# Minibinder substitutions against a DUF1795 domain-containing protein

The target is a DUF1795 domain-containing protein from Yersiniaceae.

Target sequence: MYQINEGRFTVPAGFEDKSTTVLQGVGGDKQLSLTVIRDVLEENEGINEYVVRQLGELKKRLPGYKMLDKKTAFLGDAKTAIEGIQIESRYKYNKSEVFQRQAGFIVNDKKVLVLTLTRSLPFEEQAELCWQDLLSGFELRT

Starting minibinder: MSESEEIKELARELLRIMKEELSESPEASEELERYYREFLREFRKSGDRPSSRSIFSAFIQDVIQIMNAAGLLDFAVISILGSFFAQAESKHQ

The predicted pose of the binder on its target:
């Protein structure tokens, strides 16, 4: 059964889920957006190697991109947490800056879940709490 | 510079970056160009109206679908797309 906010359905035979999630902030901080995508590791690639490879592509494609921090992150509560890698970054283009938190997690053998929270202002306390609550509140579906 | 001129500049730069990502995917690159031309047509109809942001957002979603279908939607690409969307939002009043 495939579930969306409006309901659920049985996916027809011969289809793979390549969906993406795009959520936009509303209310007071309309400058937040959240995406969730799926990717696949290369052969013999762990989550750290995946993130390092992706950072290389970002630096190549976006001259104004800068990684500000790279650290271990956890998806889910303490009992079920999946260990992954979190990146704090900024991107400067012309006179504008955007700020991101991105994290990648291996959710099964070779599949990576990537969560990205983007803000057009520096992350303040509420935006950082939003990010941490998203990660800690994640529940792996069985 | 007007809001519409800024959004057009962002769309042009995004096209340039994504065409580099699609350098070995000619069918996807051609599709991207087709959606870019449709974006320009719709954008010109809107002028400097508030709907110009929704037209750009629709273009971003089209690019997401193209990159995903090409097998190229990853950590780096989604960071780029998110950044360009956020920059368009930050320039509006």
């Amino acid at each position: 059964m495939y579930q969306i906010n409006e309901g659920r359905f049985t996916v027809p035979a011969g289809f793979e889920d390549k969906s993406t999630t795009v959520l936009q902030g509303v209310g007071g901080d309309k400058q937040l957006s959240l995406t969730v995508i799926r990717d696949v590791l290369e052969e013999n690639e762990g989550i750290n190697e995946y993130v390092v490879r992706q950072l290389g592509e970002l630096k190549k494609r976006l001259p104004g991109y800068k990684m500000l921090d790279k650290k271990t992150a956890f998806l889910g509560d303490a009992k079920t947490a999946i260990e992954g890698i979190q990146i704090e970054s900024r991107y400067k283009y012309n006179k504008s800056e955007v700020f991101q938190r991105q994290a990648g997690f291996i959710v099964n053998d070779k599949k990576v879940l990537v969560l990205t929270l983007t803000r057009s202002l520096p992350f303040e306390e509420q935006a950082e709490l939003c990010w941490q609550d998203l990660l800690s509140g994640f529940e792996l579906r069985t | 510079m007007s809001e519409s001129e800024e959004i057009k500049e962002l769309a042009r730069e995004l096209l340039r970056i994504m065409k580099e990502e699609l350098s070995e995917s000619p069918e996807a690159s051609e599709e991207l160009e087709r959606y870019y031309r449709e974006f320009l047509r719709e954008f010109r109809k809107s002028g400097d109206r508030p709907s110009s942001r929704s037209i750009f957002s629709a273009f971003i979603q089209d690019v997401i679908q193209i990159m995903n279908a090409a097998g190229l939607l990853d950590f780096a690409v989604i960071s780029i797309l998110g950044s360009f969307f956020a920059q368009a939002e930050s320039k509006h009043q």

All structures and changes in binding described here are computed predictions, and none has been measured.

## Where the binder meets target Y91, R61 and Y50

The first candidate is S83→I, in the binder's helix 4, where the serine lies against target Y91 and hydrogen-bonds to target Q100. In the S83→I variant, the predicted interaction with the target is strengthened, and it becomes the running best. Isoleucine gives up the hydrogen bond but touches Y91, V98 and Q100. Elsewhere, binder I17 and I80 reach target R61, while helix 1 loses touch with target Y93. Covering the nonpolar surface of Y91 and V98 is probably worth more than the lost bond.

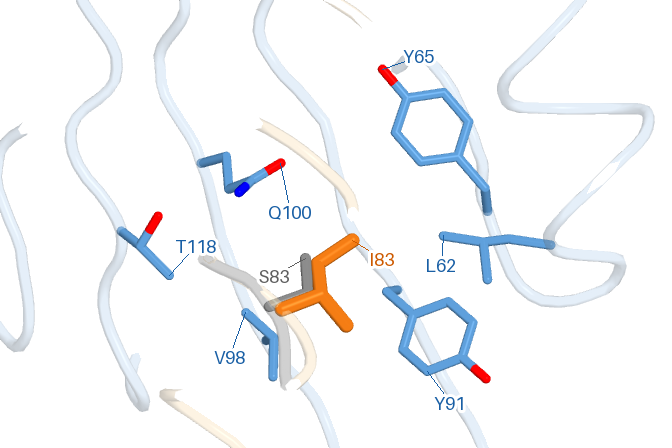
S83→I, with the old side chain in gray, the new one in orange, and target residues including Y91, V98 and Q100 in blue. These views use one predicted model apiece and draw its polar contacts as dashes; some don't hold up in repeat predictions, and the text doesn't count them.

The next candidate pairs E21→V with F75→W. Binder E21, in helix 1, forms a salt bridge with target R61 but sits near the like-charged E57. F75, early in helix 4, nestles among target Y50, V51, Q54, L58, I87, Q102 and V114. One would expect this variant to bind more tightly than the running best, and both substitutions are carried forward.

V21 rests against R61 with no charge to repel E57. W75 keeps the backbone hydrogen bonds to Y50 and Q102, trades L58 for A103, and adds a side-chain hydrogen bond to Q102. The larger ring may fill the pocket better, though either substitution could account for the gain.

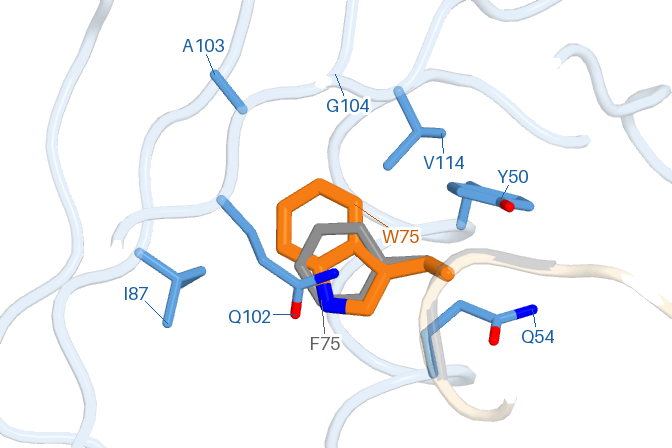
F75→W among target Y50, Q54, I87, Q102, A103 and V114.

## The far end of helix 4 and outlying loops

S25→D and S90→L replace binder loop serines that have no lasting contact with the target. The doubly substituted form is predicted to perform on a par with the running best, and is not kept. D25 stays clear of the target, while L90 reaches target S120. A small polar residue at the rim probably offers leucine little to bury.

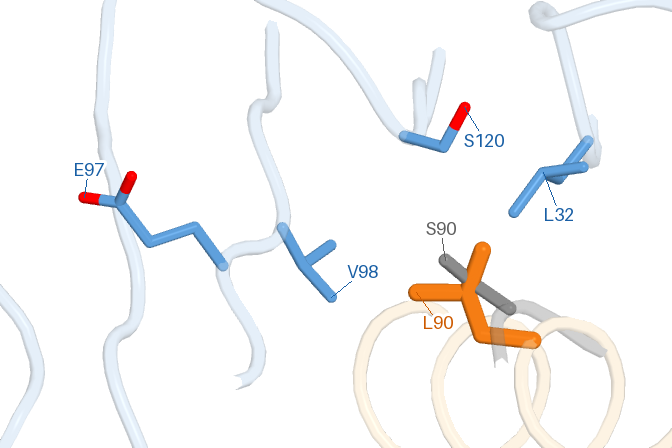
S90→L near target L32, V98 and S120.

F84→Y alters a helix 4 ring that only grazes target L62. My guess from the modelling is that it leaves binding unchanged, so F84 stays. Tyrosine grazes L62 in the same way, and its hydroxyl finds no partner on the target.

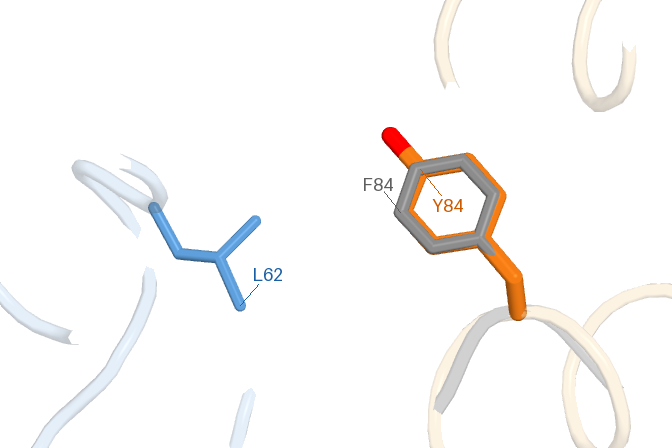
F84→Y beside target L62.

Consider A86→V with E89→Q, both late in helix 4, where the alanine touches target V98 and the glutamate touches target L32. Relative to the running best, predicted affinity is neither raised nor lowered, and neither substitution is retained. V86 adds target T118, R119 and S120 to its neighbours, Q89 shifts to target Q31, and binder F85 loses L32. The added contacts may be too peripheral to matter.

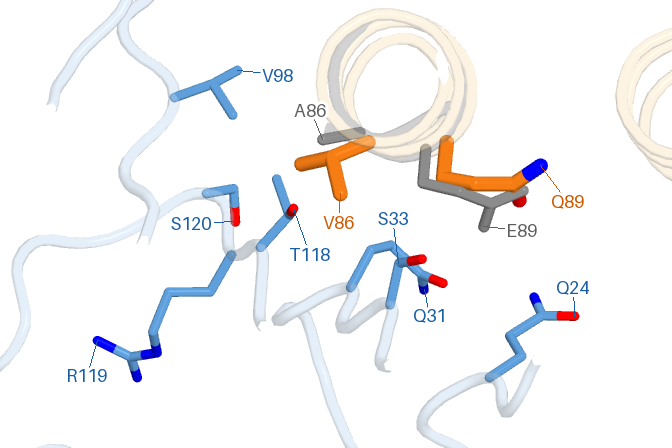
A86→V and E89→Q, with target Q31, V98, T118, R119 and S120.

## Facing the target helix from Q54 to R61

S57→N changes a helix 3 serine that brushes target Q24. It comes with A76→R in helix 4, where the alanine touches target L58 and its backbone hydrogen-bonds to target Q54. In this variant, the modelled interaction is weakened, and the running best stands.

N57 makes no stable contact. R76 keeps the backbone bond and forms a salt bridge with target E57, but brings its positive charge close to target R61, which loses its contacts with binder I17 and I80. Repulsion and bulk may outweigh the salt bridge, although S57→N could contribute.

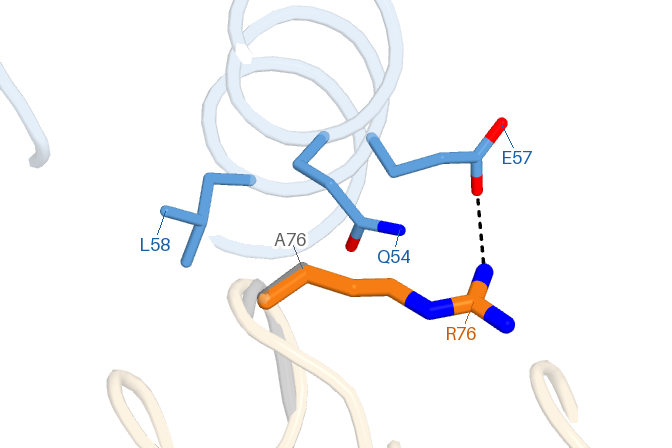
A76→R beside target Q54, E57 and L58.

The next candidate combines I17→T, at a helix 1 residue leaning on target R61, with A76→P, at the alanine that touches L58 and bonds to Q54. One would expect it to bind far more weakly than the running best, and it is dropped.

T17 scarcely reaches R61. P76 touches target Q54, E57 and L58, but proline has no backbone NH to donate, and the bond to Q54 disappears. The backbone bond from binder W75 to target Y50 goes too, as does binder D74's contact with Q54. A disturbed start to helix 4 is the likeliest cause, though the proline is not tested alone.

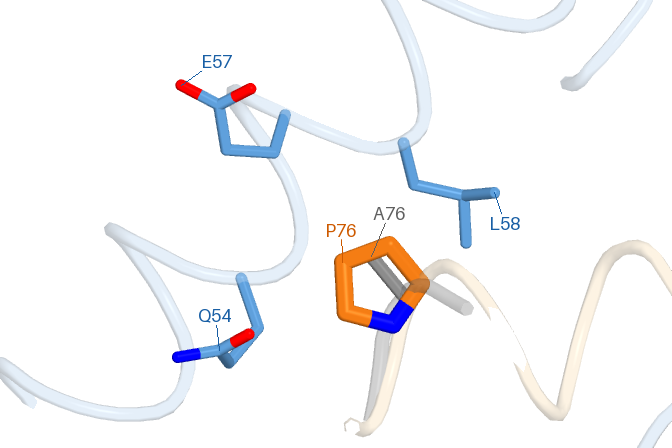
A76→P with target Q54, E57 and L58.

S79→W and I80→V change neighbours in helix 4. The serine touches target L58 and hydrogen-bonds to target Q100 through both backbone and side chain, while the isoleucine lies across target L58, R61 and L62. This form is predicted to perform far worse than the running best, and is discarded.

W79 still bonds to Q100 and spreads to target L62, Y65, S89, R90, Y91 and Q102, whereas V80 retains only L62. Binder I83 loses Q100, and binder F85 loses target Q24. The tryptophan may be too large for its site and shift the helix, and the shorter valine may add to the cost.

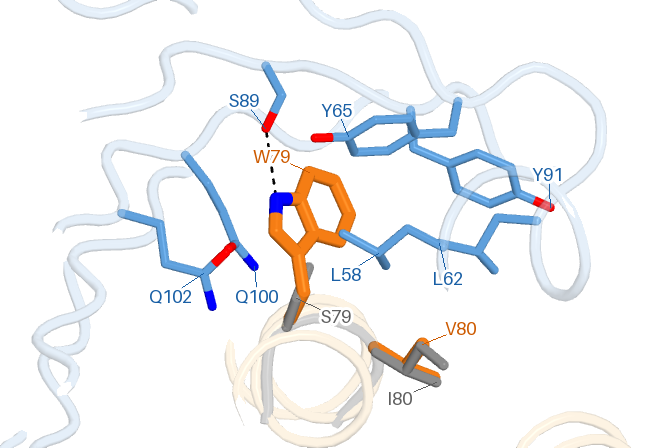
S79→W and I80→V among target L58, L62, Y65, Y91 and Q100.

## Along the target's strands

G82→S adds a side chain midway along helix 4, where glycine lightly brushes target S33, Q100 and T118. My guess from the modelling is that binding is unchanged, so G82 remains. The serine settles against T118 without a hydrogen bond, and binder F85 loses target L32. There seems to be room for a small side chain, but little reward.

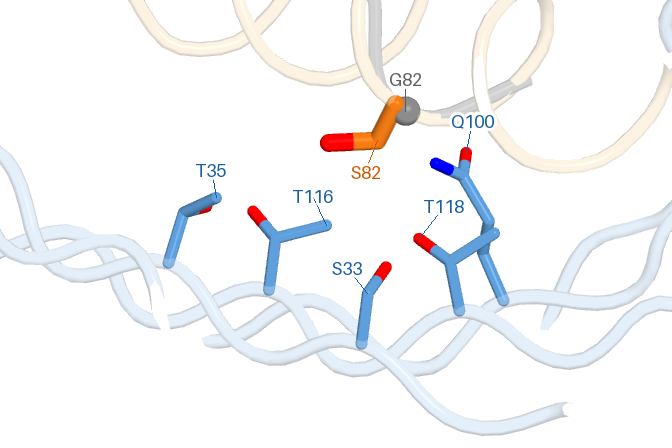
G82→S near target S33, Q100 and T118.

Consider D74→F with I83→M. Binder D74, in the loop before helix 4, touches target Q54 and lies near the like-charged D39, while I83 rests on target Y91 and Q100. Predicted affinity falls far below that of the running best, and the pair is rejected.

F74 touches only Q54. M83 keeps Y91 and Q100 and reaches target Y65 and V98, while binder Q87 loses Y91 and binder I17 loses R61. These contacts do not explain so large a drop. An aromatic ring may suit the polar site poorly, or flexible methionine may fit less snugly than isoleucine.

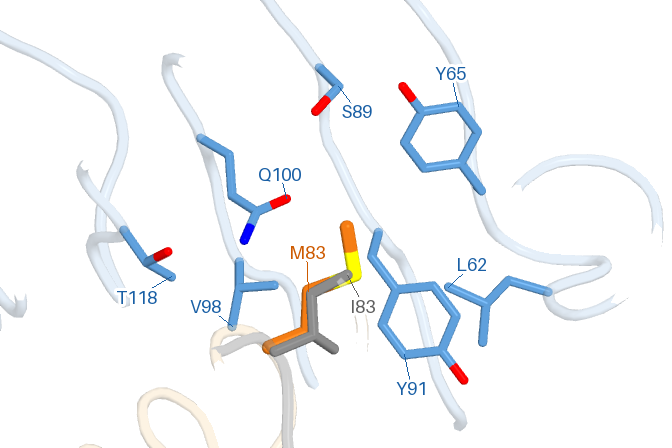
I83→M with target Y65, Y91, V98 and Q100.

E89→Q now appears alone, replacing the binder glutamate that touches target L32. In this variant, the predicted interaction is preserved, and E89 stays. Glutamine again moves to target Q31, suggesting that neither the charge nor the L32 contact matters much here.

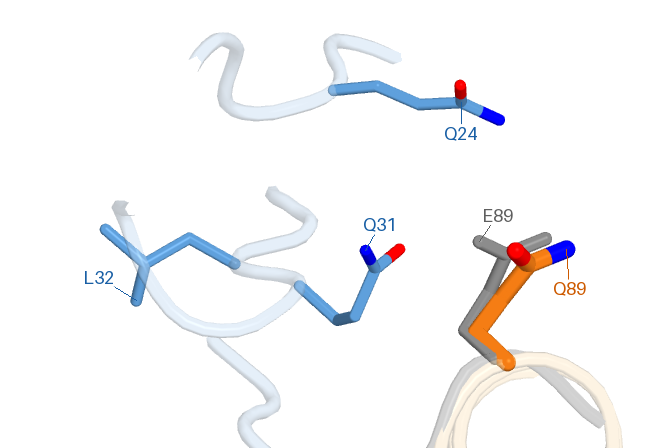
E89→Q near target Q24, Q31 and L32.

I83→E puts a charge where the binder's isoleucine meets target Y91 and Q100. One would expect this variant to bind more weakly than the running best, so I83 is kept. Glutamate touches Y91 and V98, and hydrogen-bonds to target S96 and, through a backbone bond, to Y91. It loses Q100, and binder F85 leaves target L32 and S33. The new bonds probably cannot repay the cost of holding a carboxylate against a largely nonpolar patch.

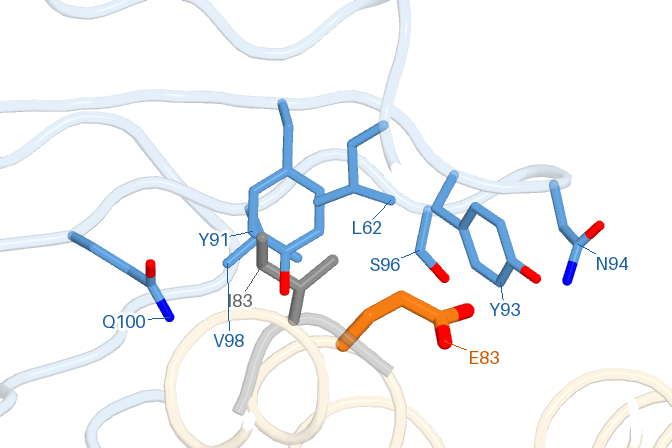
I83→E among target Y91, S96, V98 and Q100.

R49→P changes a binder loop residue with no persistent target contact, and D74→N changes the aspartate beside target Q54 and D39. This form is predicted to perform on a par with the running best, and is not adopted. P49 remains away from the target. N74 keeps Q54 and removes the like-charge pairing with D39, while binder F85 loses L32 and S33. The repulsion from D39 appears to be a minor burden.

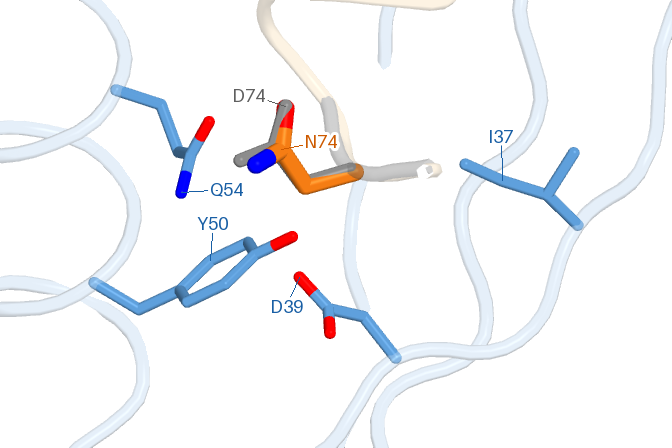
D74→N near target I37, D39, Y50 and Q54.

Q87→L replaces a helix 4 glutamine lying against target Y91. My guess from the modelling is that it leaves binding unchanged, and Q87 stays. Leucine touches target Y91, Y93 and V98, much the same patch that binder position 83 meets. It may be too exposed here to gain from being hydrophobic.

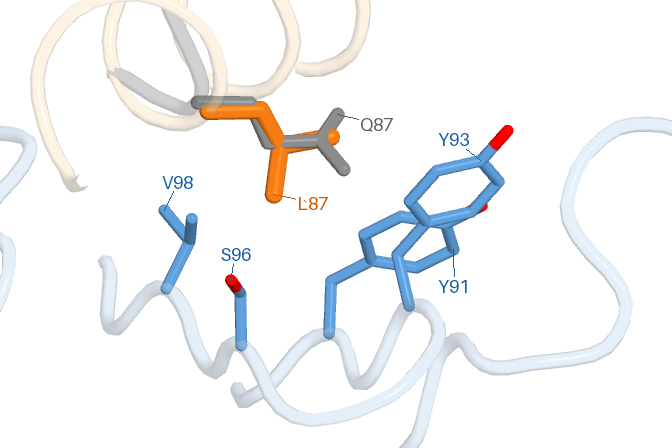
Q87→L with target Y91, Y93 and V98.

## Helices 1 and 2 and the near end of helix 4

Consider E9→Q in helix 1 with S46→A in helix 2, where neither original residue holds a contact with the target. Predicted affinity is neither raised nor lowered, and the running best carries on. The new residues also stay out of the interface, which probably explains the result.

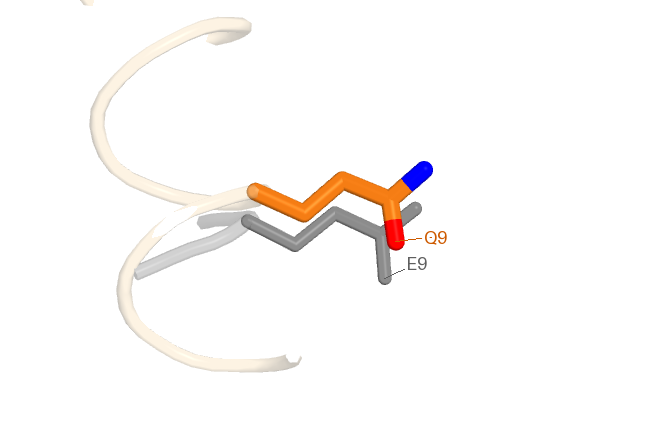
E9→Q, with no target residue close enough to be drawn.

I78→G removes the helix 4 side chain that rests on target T35 and I37. In this variant, the predicted interaction is greatly weakened, so I78 is retained. Glycine hardly reaches either residue. Binder F85 slips from target L32 and S33 to V22, binder Q87 loses Y91, and W75 gains a backbone bond to target Q54. The substitution probably leaves a hollow against the target's strands, and glycine may also loosen the helix.

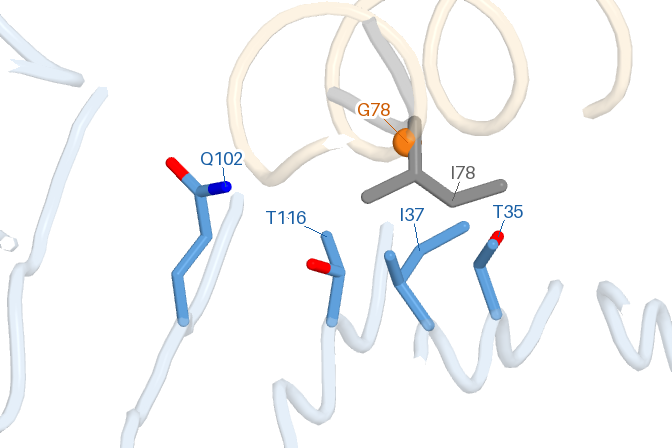
I78→G with target T35, I37, Q102 and T116.

E20→P replaces a helix 1 glutamate that forms a salt bridge with target R61. One would expect this variant to bind about as tightly as the running best, and it is not taken up. Proline makes no lasting target contact, and binder I17 also lets go of R61. Helix 1's hold on this arginine therefore seems dispensable.

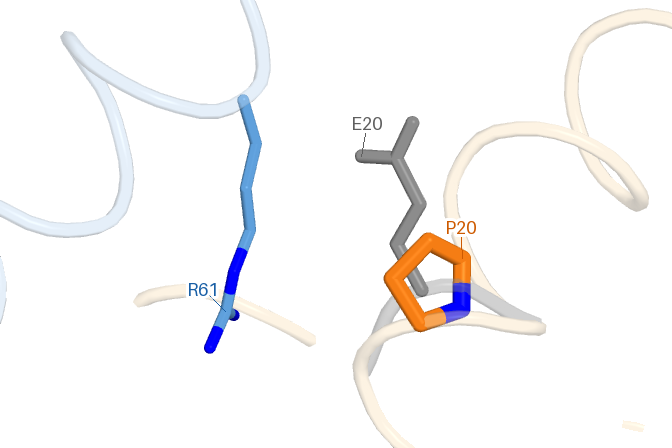
E20→P beside target R61.

## What the target wants from a binder

The best design overall carries E21→V, F75→W and S83→I. It is predicted to bind far better than the starting minibinder, with a confidently modelled interface.

Final sequence: MSESEEIKELARELLRIMKEVLSESPEASEELERYYREFLREFRKSGDRPSSRSIFSAFIQDVIQIMNAAGLLDWAVISILGIFFAQAESKHQ

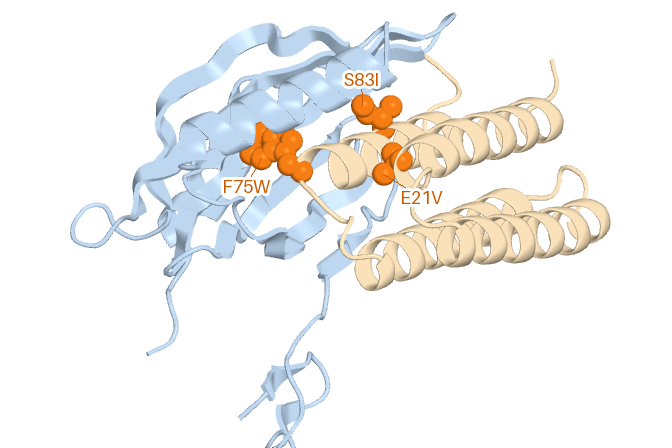
The whole final complex, with the target in pale blue, the binder in pale orange and the side chains that differ from the start as orange spheres.

The predictions favor an interface carried by helix 4. Binder position 78 needs a hydrophobic side chain over target T35 and I37. Position 83 does best with isoleucine against target Y91, ahead of serine or glutamate. Position 75 suits a large aromatic in the pocket lined by target Y50, I87, Q102 and V114. Tryptophan there and valine at 21 are favored as a pair.

Between these anchors, the predictions favor keeping A76 with its backbone bond to target Q54, S79 with its bonds to target Q100, and I80 across target L58 and L62. Arginine or proline at 76, tryptophan at 79, and phenylalanine at 74 with methionine at 83 are best avoided, although each is seen only alongside another substitution.

The substitutions tried at binder positions 20, 82, 84, 86, 87, 89 and 90 make little predicted difference, even when they add contacts. The predictions favor a close fit at the central anchors and intact backbone hydrogen bonds at the start of helix 4.